A valine on a helix of the target, a pyridoxamine 5'-phosphate oxidase N-terminal domain-containing protein from Actinomycetes, offers a nonpolar knob for a binder to settle around. Beside it runs a strand in which glutamates alternate with hydrophobic residues. The binder is a 125-residue nanobody.

Target sequence: MTIPDSHRDLLERPLFGHLAQLRPDGRLQSNPVWFRWDGTHLRLTTTSDRQKGRNAVADPRVALSVHDPDQPYRYLEVRGEVEAIEPDPDGAFFDVLARRYQLPYDGLPDAPRRVVLVIAPHSASWQ

Starting nanobody: DVQLVESGGGLVQPGGSLRLSCAASGFSLDDYNTGWFRQAPGKEREFIGAIYTIIGLTYYAISERGRFTISRDNSKNTLYLQMNSLRPEDTAVYYCAALNAAGIHIYRPEAVDYWGQGTLVTVSS

The two are predicted to dock like this:
Amino acid sequence: MTIPDSHRDLLERPLFGHLAQLRPDGRLQSNPVWFRWDGTHLRLTTTSDRQKGRNAVADPRVALSVHDPDQPYRYLEVRGEVEAIEPDPDGAFFDVLARRYQLPYDGLPDAPRRVVLVIAPHSASWQ
Amino acid sequence: DVQLVESGGGLVQPGGSLRLSCAASGFSLDDYNTGWFRQAPGKEREFIGAIYTIIGLTYYAISERGRFTISRDNSKNTLYLQMNSLRPEDTAVYYCAALNAAGIHIYRPEAVDYWGQGTLVTVSS
């Protein structure tokens, strides 16, 4: 799977992505998320009691769409699967994302419930 | 060192109930997703369902909803499968399975880290 060099910045810049999943009943769900791209995987933060984990267990397929806010017709869509749900009990990955998206925060009471969705991409579309 | 040992299989009449146990040793159930498969004669292993530990979710394959219940007792480090309203087509060897808690693909037999040896369930008049 190859992300085009022309659009790689859309994963590297701290832009909001729109994550699409299937719900357990097969209906669509789409919402904005923080994410990080490490060159191989996309990673998201959520909590263990939220819908994103339940969706992934029922159907691991995902798509993430990121558009360029400075060039609104320019976008990258990455399609893949959630391959892992990892604990983040100290909130270390949440902190990585909070710094990346410049959100100041004071304490993280939900840290024991924090998890990371690890997404393995397998295809992309772009304009 | 890691073992999963199923027990509780046997002969049961149609319409009956049976509870299978899977005792884990060498690891804690809290560190794994755990679930059940079955294999009828001449067929592939079929996923029944699993407990996803990190998200606290019990997931069932669609064909088994309503008749089967998966649970566990962490104090005994034991996974259970309660089977109700049993039918002759439920006759199979039942296996418990474990996959590290971060992995979500326990429903794929090739992804499973550890298997039990199986316990035979026969549903017959």

Numbering is sequential along each chain, not by an antibody scheme. The valine is target V57, met by Y52, L57 and Y59 of the binder's CDR2 loop, while CDR3 lies along the target strand from E81 to I85. All structures and effects on binding here are computed, not measured. Each mutant is compared with the parent sequence, meaning the best design so far.

## Mutant 1: L57D

The thing to know about L57D is that it is predicted to weaken the interaction with the target. Binder L57 rests against target R54 and V57. Aspartate could in principle pair with the arginine, but it is shorter and poorly suited to covering a valine. The mutant has no reliable modelled pose, so that explanation is tentative. Leucine stays.

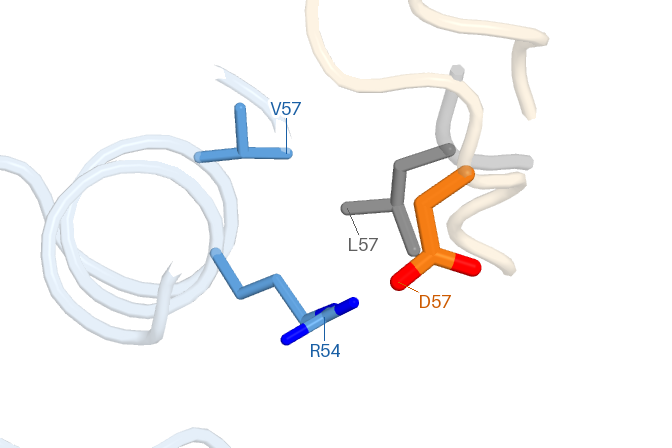
L57D beside target R54 and V57, with the old side chain in gray, the new one in orange and target residues in blue. Here and below, any dashes link polar atoms that lie close in one sampled model; the description keeps to bonds found in a majority of the models.

## Mutant 2: Y107K

With Y107K, the predicted affinity for the target rises sharply. The CDR3 tyrosine only grazes target P60, whereas lysine hydrogen-bonds to the backbone of target V57 and A58. Carbonyls at the end of a helix often lack partners, which probably suits an ammonium group. Binder I104 also gains a main-chain hydrogen bond with target E83, and binder H105 bonds to the backbone of target V82. This mutant becomes the parent sequence.

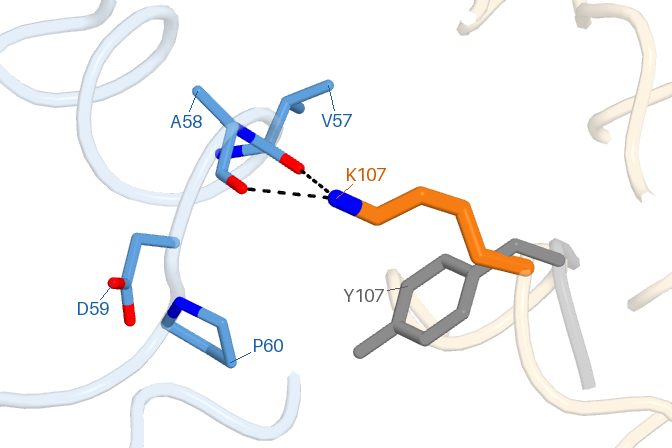
Y107K with target V57, A58, D59 and P60.

## Mutant 3: H105E

So, H105E versus the parent sequence: the mutant is predicted to bind far more weakly. Histidine lies against target P60 and E83 and bonds to the V82 backbone; glutamate instead brings a negative charge close to target E81. Repulsion is the likely cause, and its effects appear to spread: binder R108 loses its salt bridge with E81, and binder I104 its contacts with E83. Histidine is kept.

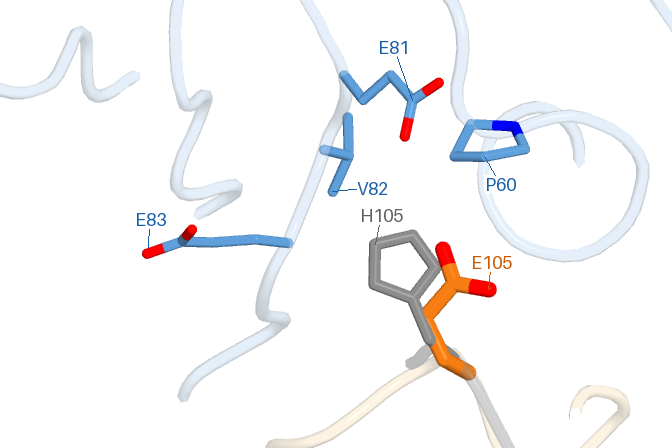
H105E with target P60, E81, V82 and E83.

## Mutant 4: L57D

Once L57D is made, now alongside K107, the binder is expected to grip the target more loosely than the parent sequence does. Aspartate hardly reaches target R54 and gives up V57. Binder I55 picks up contact with that valine, but the backbone bond between binder I104 and target E83 disappears. The helix seems to favor leucine's nonpolar bulk, and the mutation is dropped.

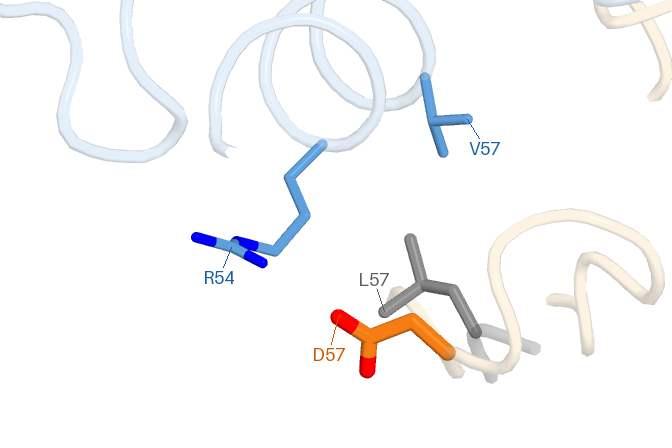
L57D next to target R54 and V57.

## Mutant 5: I104W

Carrying I104W, the modelled complex appears far less stable than that of the parent sequence. Binder I104 sits between helix and strand, touching target A56 and V82 through I85. Tryptophan is probably too large for this space, although no dependable pose is available to show a clash. Isoleucine remains.

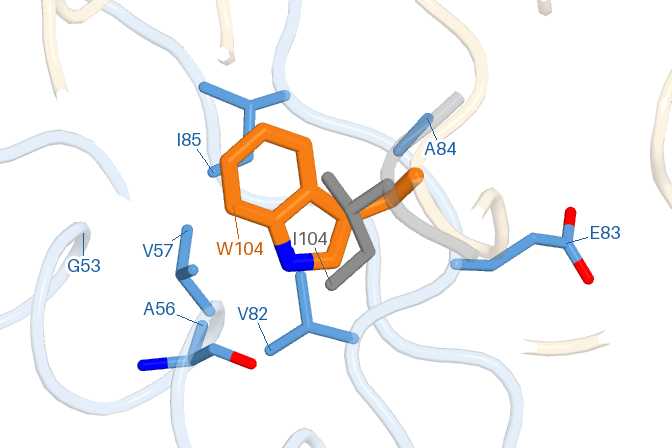
I104W among target G53, A56, V57 and V82 through I85.

## Mutant 6: I54P

Once I54P is made, the predicted interaction with the target is severely undermined. Binder I54, in CDR2, covers target I85 and P87 at the end of the strand. Proline has less reach and restricts the backbone, so it may both remove packing and reshape the loop. The mutant cannot be placed with confidence, leaving these possibilities unresolved, and it is set aside.

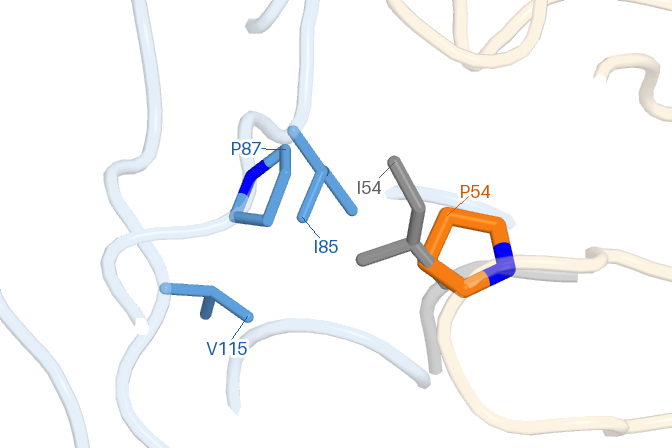
I54P laid onto the earlier design's pose, with target I85, P87 and V115.

## Mutant 7: A102V

The thing to know about A102V is that it strengthens the computed interaction. In CDR3, A102 makes a main-chain hydrogen bond with target I85. Valine keeps that bond and adds packing against target E86. The extra surface plausibly explains the gain, and β-branched residues also favor the extended backbone used in strand pairing. V102 joins the parent sequence.

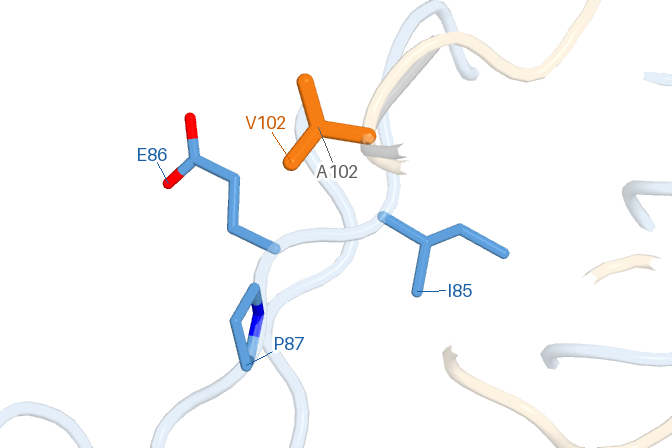
A102V with target I85, E86 and P87.

## Mutant 8: I55T

With I55T, the predicted affinity falls steeply. Binder I55 fits against target S48, G53 and I85, spanning loop, helix and strand. Threonine keeps the branching but is smaller and carries a hydroxyl, which suggests that this spot needs nonpolar volume. No trustworthy pose confirms that reading. The parent sequence is unchanged.

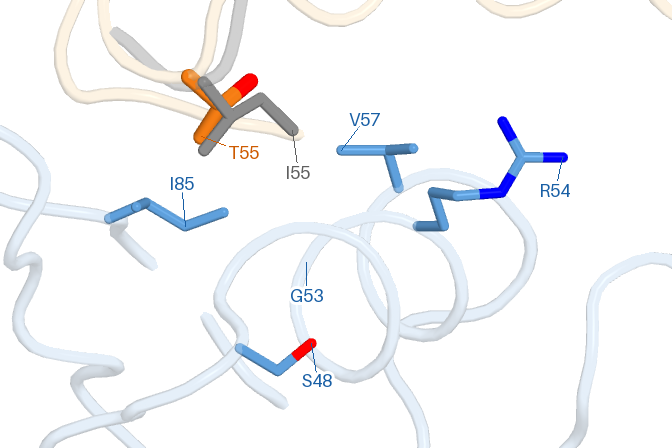
I55T with target S48, G53, R54, V57 and I85.

## Mutant 9: Y59Q

Set against the parent sequence, Y59Q is predicted to bind more weakly. The binder's tyrosine lies over target V57 and A58, which glutamine only brushes. Binder I55 trades target G53 for V57, and binder I104 loses its backbone bond to target E83. A broad ring probably covers the helix end better than a flexible amide does, and Y59 stays.

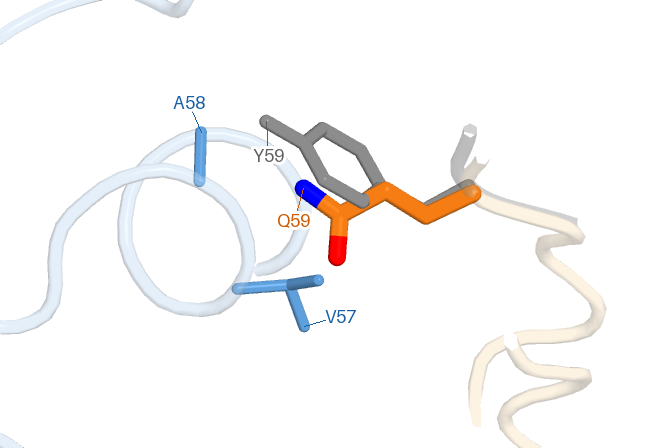
Y59Q with target V57 and A58.

## Mutant 10: V102T

Once V102T is made, the binder is expected to hold the target about as tightly as the parent sequence does. Threonine preserves both the backbone bond with target I85 and the packing on E86. Since it resembles valine in outline, and alanine does less well, shape seems to matter more here than polarity. Valine is retained.

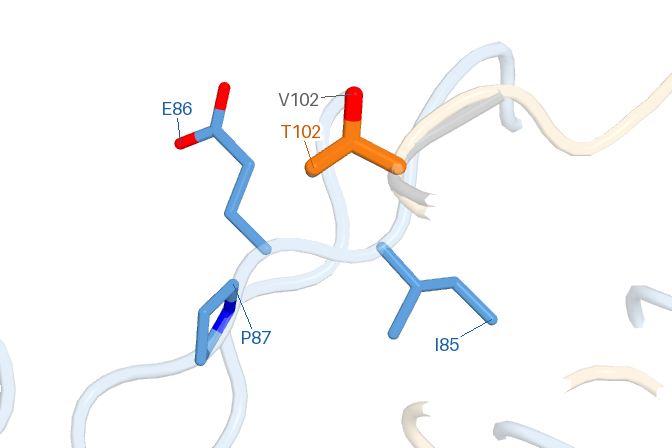
V102T with target I85, E86 and P87.

## Mutant 11: Y52N

Carrying Y52N, the complex is modelled as much less stable. Asparagine still touches target V57, as tyrosine does, so the local contact does not explain the drop. Elsewhere, binder Y59 leaves target A58, and binder I104 loses target A56 and its backbone bond with E83, although binder I55 and H105 gain contacts. The ring may help to seat the surrounding loops. Y52 is kept.

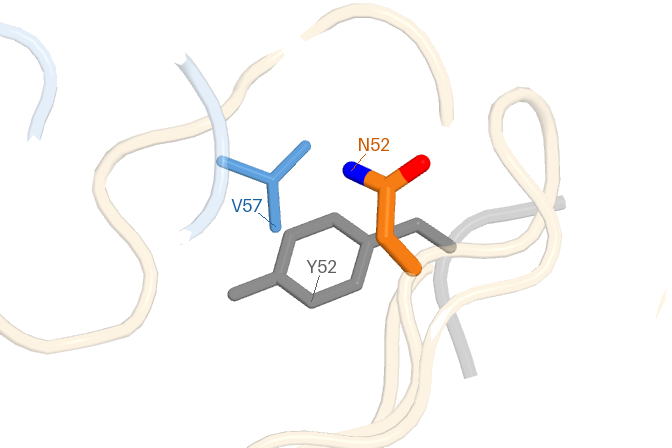
Y52N with target V57.

## Mutant 12: I104W

Once I104W is made in the parent sequence containing V102, the computed interaction is greatly weakened. Isoleucine here contacts target A56, V57, V82, E83 and I85, while the tryptophan mutant again has no reliable placement. The added packing nearby apparently cannot offset so bulky a residue, and the mutation is discarded.

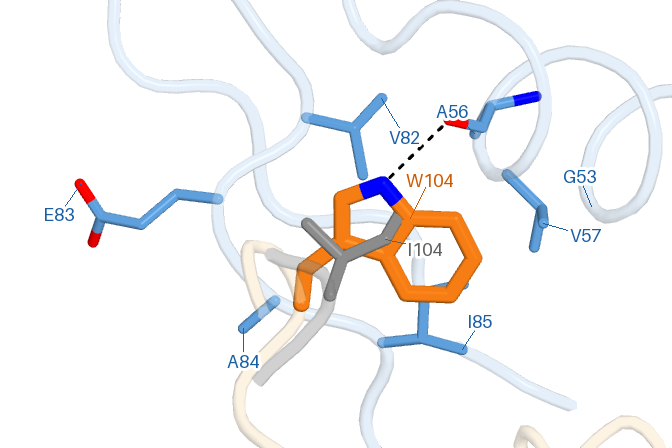
I104W with target G53, A56, V57 and the strand from V82 to I85.

## Mutant 13: H105K

So, H105K versus the parent sequence: they are predicted to bind about equally. Lysine keeps histidine's contact with target P60, adds packing on E81 and E83, and forms a salt bridge with E81. Meanwhile, binder I104 loses its packing and backbone bond with target E83, perhaps cancelling the gain. Together with H105E, this suggests that the acidic patch tolerates positive charge but not negative. Histidine stays.

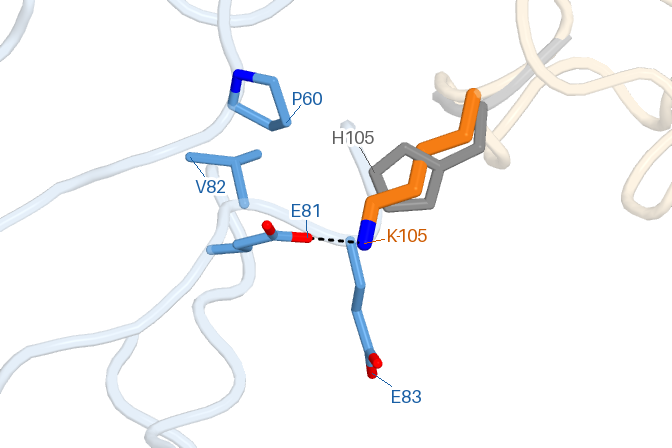
H105K with target P60, E81, V82 and E83.

## Mutant 14: L29I

With L29I, the predicted affinity stays about where it was. Neither side chain at this CDR1 position makes lasting contact with the target, so a conservative exchange presumably has little to act on. It is not carried forward.

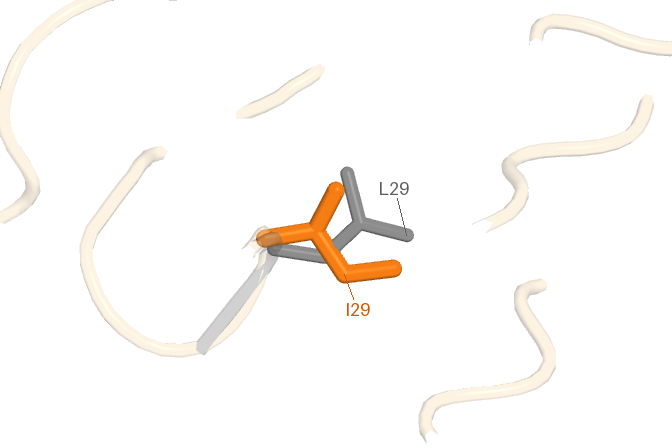
L29I, with no target residue near enough to be drawn.

## Mutant 15: L57K

Compared with the parent sequence, L57K is predicted to bind far more weakly. Lysine still lies against target R54 but loses V57. As with aspartate, binder I55 takes up contact with V57, and binder I104 loses its backbone bond to target E83. Both charges fare poorly, so lost nonpolar packing is the likeliest shared cause; nearness to the arginine may penalize lysine further. Leucine remains.

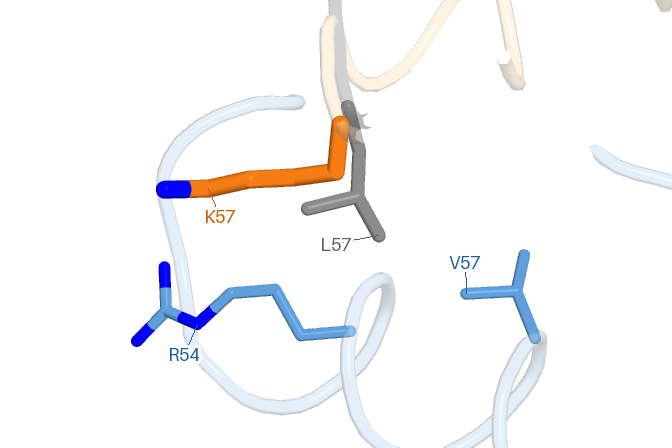
L57K with target R54 and V57.

## Mutant 16: G103Y

Once G103Y is made, the binder is expected to grip the target more tightly than the parent sequence does. The CDR3 glycine scarcely meets target E83, whereas tyrosine rests on target A84, and binder H105 gains packing on E83. Alanine's small side chain probably leaves room for a ring, and replacing glycine may also steady the loop. Y103 enters the parent sequence.

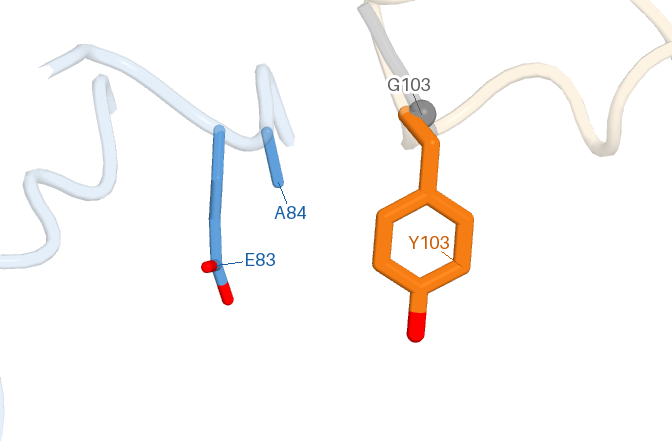
G103Y with target E83 and A84.

## Mutant 17: I104G

Carrying I104G, the modelled complex appears far less stable, and its pose is uncertain. Glycine removes the side chain that fills the space between target A56 and V82 through I85. It could still make the backbone bond with target E83, but probably leaves a cavity and a looser loop. Taken with I104W, this points to a need for a closely matched size. Isoleucine is kept.

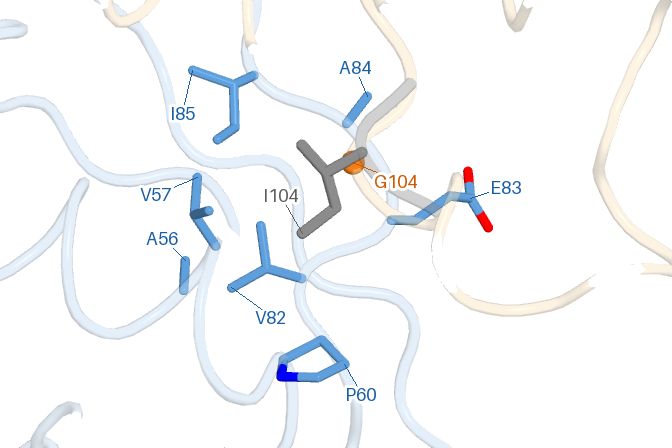
I104G with target A56, V57, P60 and V82 through I85.

## What the target favors

The best design of the series carries A102V+G103Y+Y107K. It is predicted to bind far better than the starting nanobody, with a confidently modelled interface.

Final sequence: DVQLVESGGGLVQPGGSLRLSCAASGFSLDDYNTGWFRQAPGKEREFIGAIYTIIGLTYYAISERGRFTISRDNSKNTLYLQMNSLRPEDTAVYYCAALNAVYIHIKRPEAVDYWGQGTLVTVSS

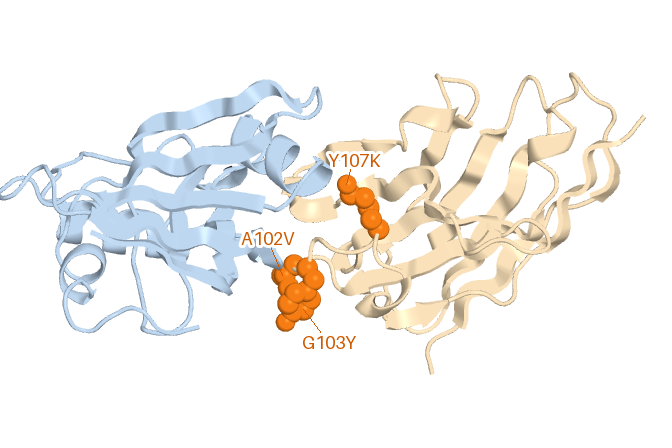
The whole final complex, with the target in pale blue, the binder in pale orange and the side chains that differ from the start as orange spheres.

The predictions favor a CDR2 that presents nonpolar surface: aromatic Y52 and Y59 and aliphatic L57 around target V57, with binder I54 and I55 against target I85. In CDR3, they favor backbone pairing with the target strand, centered on a medium-sized hydrophobic residue, I104. A small branched residue, valine or threonine, suits binder position 102, and tyrosine at 103 covers target A84.

Polar groups do best where they have partners. Binder K107 meets the backbone at the end of the target helix, histidine or lysine serves at 105, and binder R108 pairs with target E81, although no mutant tests that arginine directly. The predictions disfavor negative charge at binder position 105, either charge at 57, proline at 54, smaller polar residues at 52, 55 and 59, and a side chain much larger or smaller than isoleucine at 104.